The target was an AraC family transcriptional regulator from Novosphingobium.

Target sequence: MFRDAPRASRPARHHRTAGERLWHALSALAGARAILVSQRETPWASVTFSGARHSFTLRFDEAEAIEDGEHLIAVLPDHPFHIPGHLVADASVARADHTLLPAPRLELDIDILLLEAS

Starting nanobody, numbered sequentially along its chain: QVQLQESGGGLVQAGGSLRLSCAASGFISGILYRGWYRQAPGKEREFVAAIFSGGITYYADSVKGRFTISRDNAKNTVYLQMNSLKPEDTAVYYCAAFVETYDVSIAYWGQGTQVTVSS

Backbone model:
Amino acid sequence: MFRDAPRASRPARHHRTAGERLWHALSALAGARAILVSQRETPWASVTFSGARHSFTLRFDEAEAIEDGEHLIAVLPDHPFHIPGHLVADASVARADHTLLPAPRLELDIDILLLEAS
Amino acid sequence: QVQLQESGGGLVQAGGSLRLSCAASGFISGILYRGWYRQAPGKEREFVAAIFSGGITYYADSVKGRFTISRDNAKNTVYLQMNSLKPEDTAVYYCAAFVETYDVSIAYWGQGTQVTVSS
């Protein structure tokens, strides 16, 4: 017996994961000049919630990209993410490293706690 | 480390309102979220509402639209406004604080406050 019936009106293509949707939303906020250095997902749970902490390292090379990264620092904590079936419980910049030599660069570590919401 | 004290419980008629308070004291750093849980006689403790450190709130389906969680950071206090109360809301209400240190999530619980809703 089915628990859920498949929807017949859409193709059978597999949907993106919540982590993929989160990265899509974050990358749109960070801008096209952001370089994804790494992404890591660490399982997280409490007595009520389960999900994962998503850790992103982004790099912004040169002045225009650095302005994008500084904008991201400013807006991230209050950004209203919309990830279906999930709650973005926290979004923060865990590390911001500015370097000037040999060329200007900003590197950000971003932590986002993404919890399943039923 | 963290001490939680609930107040505001009592007896109320169906359709009535109550506001619960949960004051936190002690070492408060690192709280990821605070919440309310309840336990009716013969049932397991169940989730009611949460407020995360960034201000995002989340509710159990059974209380959505009737209950509101809020906070006063200056007083280190979380509130649960309960409106349109029903007899099935009768329970001991517990507040909780969930602290994340490294990879460990630690839960602190209050002693509970009784809410009784009469028909």

Every structure and outcome below was computed, and none was confirmed by experiment.

The F52Y mutant ranked far lower than the starting design. In the binder's CDR2, F52 had nestled among target F49, L87, A89 and L115. The mutant could not be placed reliably, so its contacts were unknown, but burying a hydroxyl in that nonpolar patch was plausibly costly.

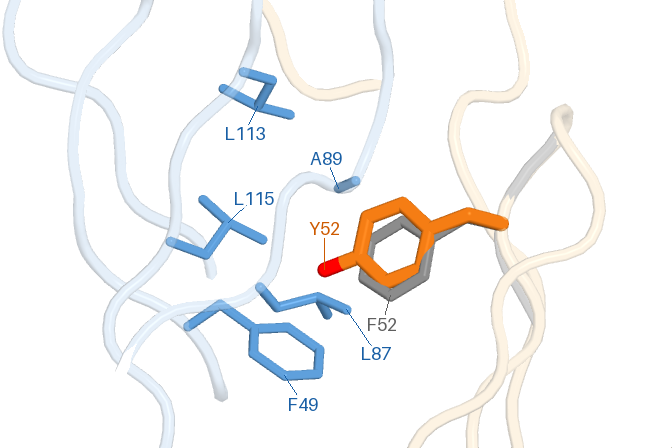
F52Y laid onto the earlier pose near target F49, L87, A89, L113 and L115, with the old side chain gray, the new one orange and target residues blue. Only one of the repeated predictions is pictured each time, with dashes for its possible hydrogen bonds; some don't hold up in repeat predictions, and the text doesn't count them.

D103T, in CDR3, left the ranking essentially unchanged. The aspartate had held no steady contact, whereas the threonine formed a backbone hydrogen bond with target A45. Neighbouring binder residues gained contacts too, but binder E100 came near the like charge of target D90, perhaps offsetting them.

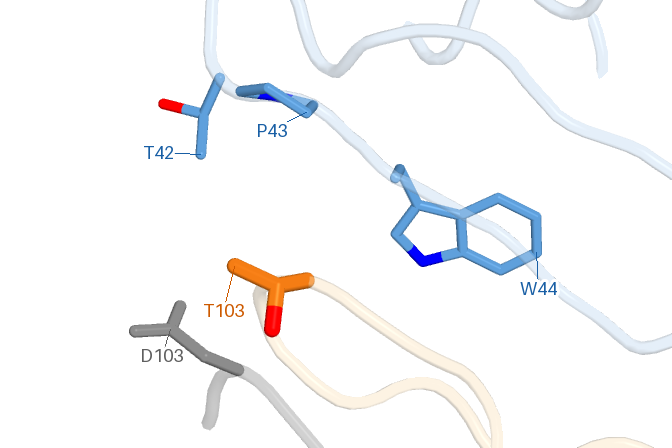
D103T beside target T42, P43 and W44.

G54N ranked higher and became the running best. The CDR2 glycine had lacked a stable partner, while asparagine hydrogen-bonded to the backbone of target V88 and A89. An amide suits the exposed polar groups of a strand, which probably explained the gain. Binder L32 also came to rest against target A89.

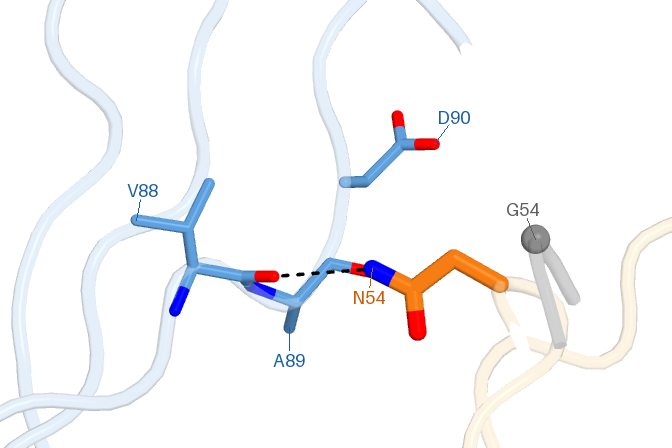
G54N with target V88, A89 and D90.

Adding E100P+D103T made the design more likely to bind, by the model, and both edits were carried forward. Binder E100 had formed a salt bridge with target R53 but lay close to target D90; proline gave up both interactions and only grazed target W44. T103 paired its backbone with target A45, and binder Y102 settled against target R53. Less repulsion and a stiffer loop may have helped, although this comparison could not divide the credit.

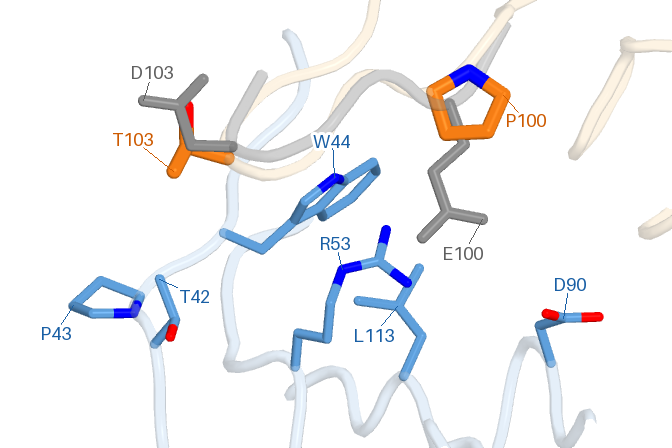
E100P+D103T with target T42, P43, W44, R53, D90 and L113.

The reversal T103D ranked lower, so threonine stayed. Both residues made the backbone hydrogen bond to target A45, leaving the difference unexplained by contacts. Threonine evidently contributed alongside binder N54 and P100, despite having been neutral in the starting design.

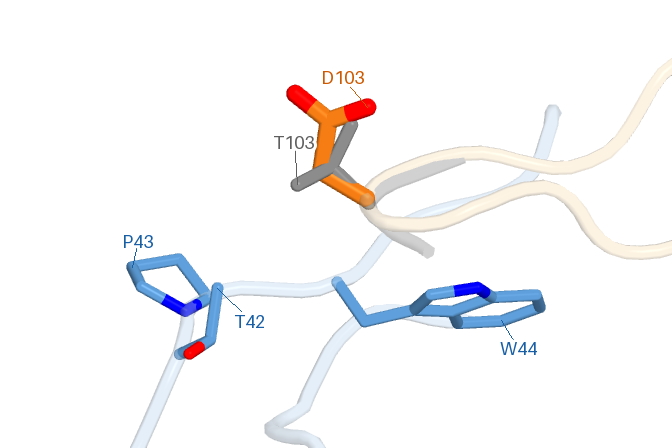
T103D beside target T42, P43 and W44.

With S105A the design ranked higher, and the edit joined the running best. Alanine preserved this CDR3 position's packing against target W44 and its backbone hydrogen bond to A45, and added contact with target S46. A methyl group probably suited the site better than a hydroxyl, which is costly to remove from water.

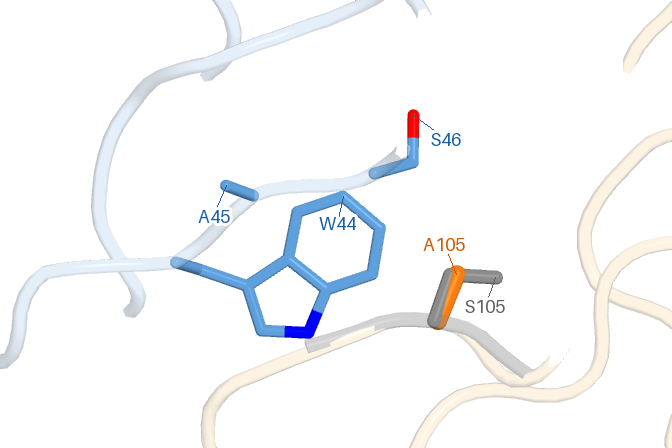
S105A with target W44, A45 and S46.

F98W was far less likely to bind, by the model. The CDR3 phenylalanine had rested on target V47. Tryptophan reached both S46 and V47, but the binder's framework residue Y37 lost its own contact with V47, suggesting that the larger ring disturbed a close fit.

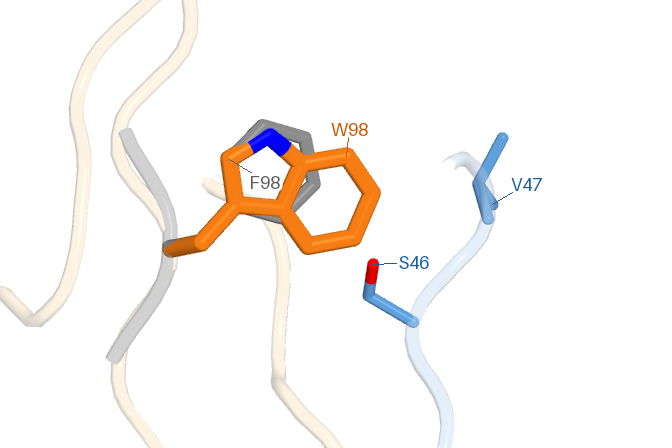
F98W beside target S46 and V47.

The double mutant Y33L+Y58W ranked far lower than the running best. In CDR1, leucine still touched target F49 but lost the tyrosine's hydrogen bond and packing with target S46. In CDR2, W58 retained contact with target F49, L87 and A117. The loss at S46 was the more visible explanation, though neither edit was tested alone.

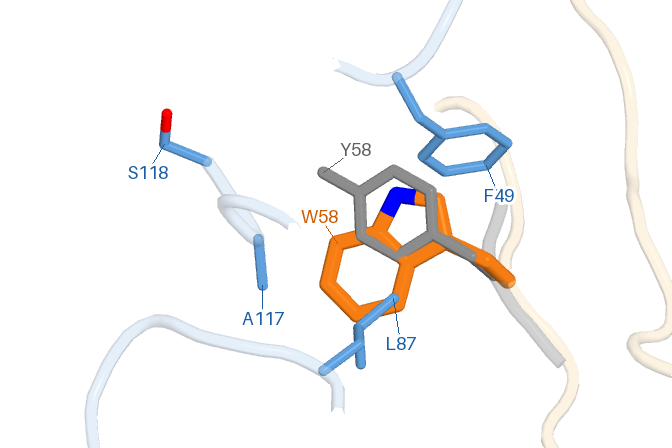
The Y58W edit with target F49, L87, A117 and S118.

Y33T also ranked far lower. Binder Y33 had spanned target S46 and F49, and the mutant yielded no dependable bound arrangement. Threonine has a hydroxyl too, but presumably lacked the reach and ring surface to serve both partners.

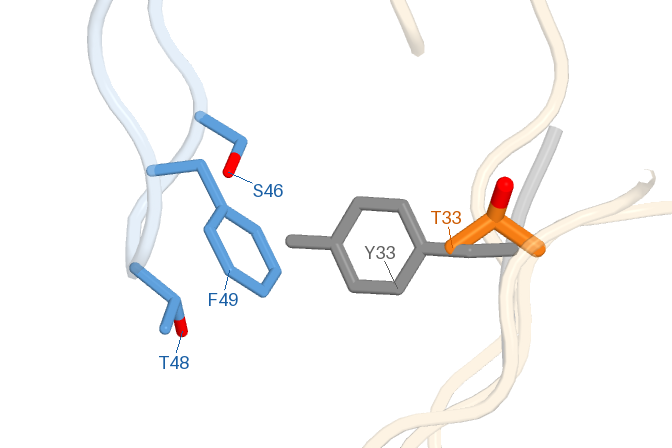
Y33T laid onto the earlier pose near target S46, T48 and F49.

Y102R ranked about level with the running best and was not kept. The CDR3 tyrosine had lain against target T42 and R53. Arginine instead hydrogen-bonded to T42 and approached the like charge of target R40, changes that may have balanced out. The backbone hydrogen bond to R53 survived.

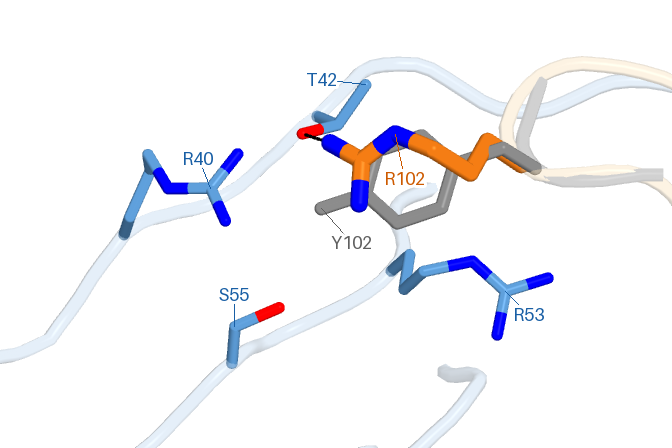
Y102R among target R40, T42, R53 and S55.

By the model, L32G made binding far less likely. The CDR1 leucine had fitted against target W44, A89 and L113, whereas glycine held no lasting contact. Removing the side chain probably left this hydrophobic patch uncovered and may also have loosened the loop.

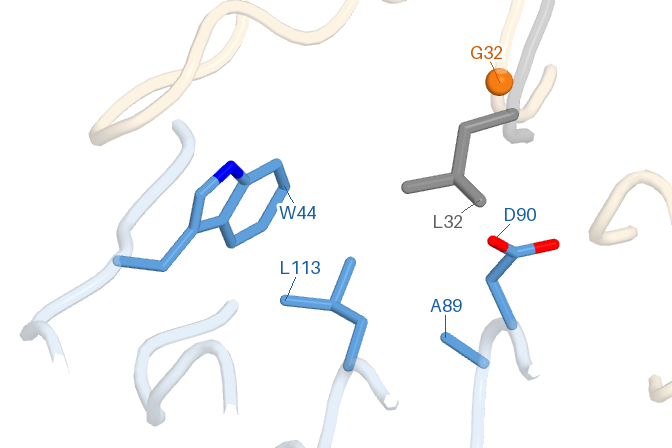
L32G with target W44, A89, D90 and L113.

The N54W mutant ranked lower. Tryptophan lay against target L87 and A89 and kept a hydrogen bond to the A89 backbone, but lost the one to target V88. Extra nonpolar contact apparently could not replace the amide's fit to the strand.

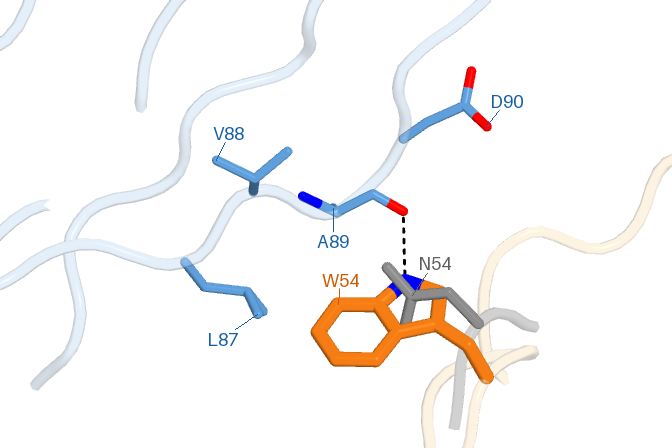
N54W beside target L87, V88, A89 and D90.

Y102W+V104F made no appreciable difference to the ranking, and neither edit was retained. Binder W102 kept its contacts with target R53 while trading target T42 for D111. Binder residue 104 only skimmed target W44 and A45 as either valine or phenylalanine, so the added bulk seemed to find little use.

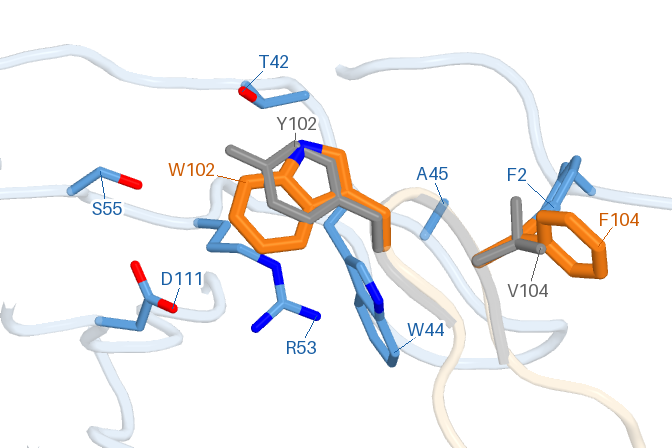
Y102W+V104F with target residues including T42, W44, A45, R53 and D111.

L32V placed the design lower in the ranking. Valine merely brushed target W44, A89 and L113, against which leucine had packed. The penalty was milder than with glycine, consistent with a site that needed both nonpolar character and sufficient length.

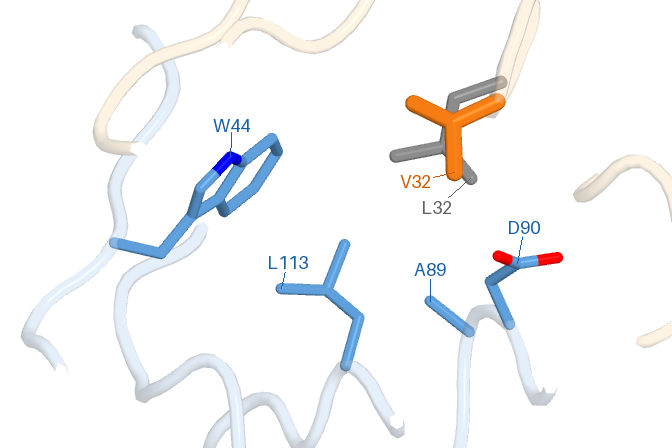
L32V with target W44, A89, D90 and L113.

On its own, Y102W ranked about the same as the running best, and tyrosine remained. The indole again exchanged target T42 for D111 while preserving the packing and backbone hydrogen bond at target R53. Either ring appeared adequate here.

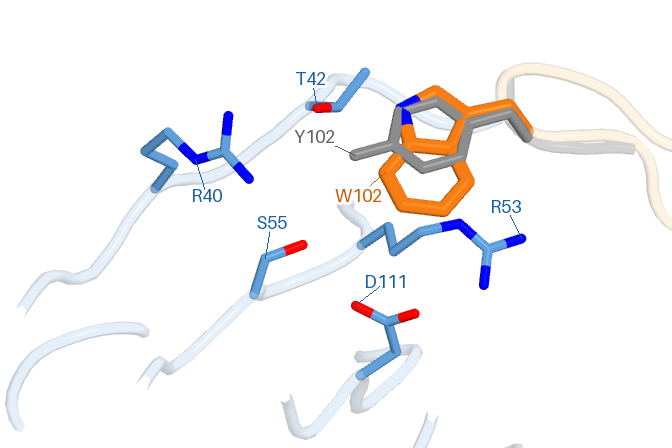
Y102W among target R40, T42, R53, S55 and D111.

The model rated T101I less likely to bind. Binder T101 had made backbone hydrogen bonds with target W44 and R53; isoleucine lost both and had only glancing contact with W44. Binder Y102 also stopped packing against R53, suggesting that the larger, nonpolar residue had shifted this stretch of CDR3.

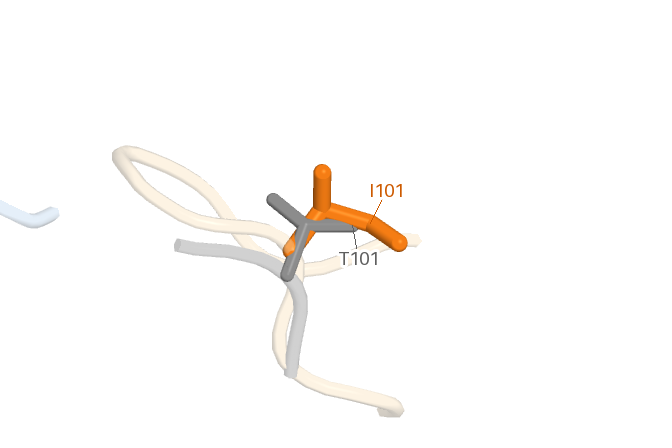
T101I, with no target residue near enough to be drawn.

Y33M+Y58V ranked far lower. Both new side chains still met target F49, but M33 lost the hydrogen bond and packing with target S46, and V58 fell short of target L87 and A117. Either loss could have contributed, and the pair did not separate them.

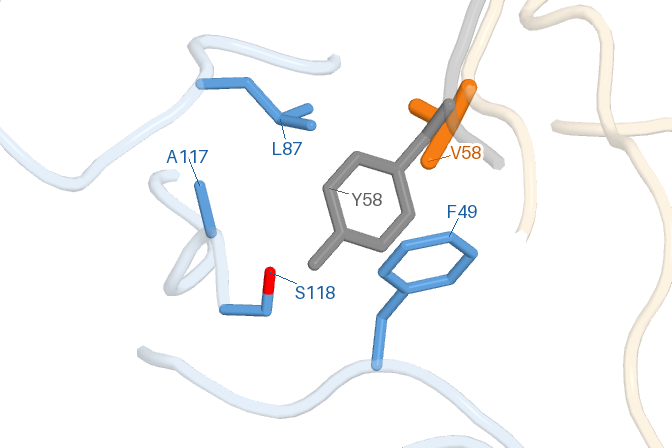
The Y58V edit with target F49, L87, A117 and S118.

Y102Q was about as likely to bind as the running best, by the model, and was not adopted. Glutamine gave up the ring's packing against target T42 and R53 but maintained the backbone hydrogen bond to R53. Every residue tried here shared that bond, which may explain the position's tolerance.

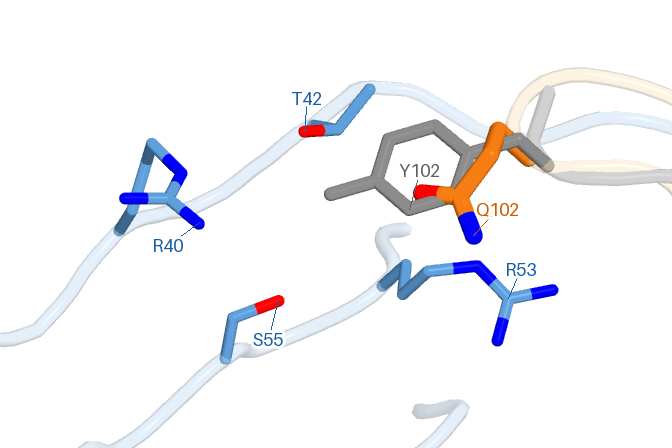
Y102Q among target R40, T42, R53 and S55.

The best design overall carried G54N+E100P+D103T+S105A. It ranked far higher than the start, and its interface was predicted with confidence.

Final sequence: QVQLQESGGGLVQAGGSLRLSCAASGFISGILYRGWYRQAPGKEREFVAAIFSNGITYYADSVKGRFTISRDNAKNTVYLQMNSLKPEDTAVYYCAAFVPTYTVAIAYWGQGTQVTVSS

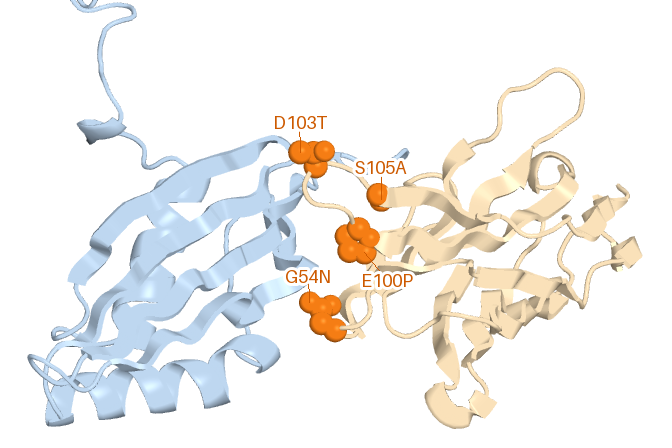
The whole final complex, with the target pale blue, the binder pale orange and side chains that differ from the start as orange spheres.

The predictions favored a binder that covered the target's nonpolar surface with closely sized side chains. These were leucine at 32 against target W44, A89 and L113, phenylalanine at 52 against target F49, L87, A89 and L115, and phenylalanine at 98 against target V47. Tyrosine at 33 offered both a ring for target F49 and a hydrogen bond to S46. Binder Y58, never edited alone, extended the cover to target A117, while the unedited Y37, F47 and A50 lined the target loop from V47 to F49.

Along the target's strands, the predictions favored hydrogen bonds involving the backbone. Asparagine at 54 engaged target V88 and A89, and a CDR3 with proline at 100, threonines at 101 and 103 and alanine at 105 engaged target W44, A45 and R53. Binder position 102 accepted varied side chains, and 104 appeared permissive on thinner evidence. The changes to avoid, by the model, were shortening residue 32, replacing the tyrosine at 33, adding a hydroxyl at 52, enlarging the ring at 98, and exchanging the polar residues at 54 or 101 for bulkier hydrophobic ones.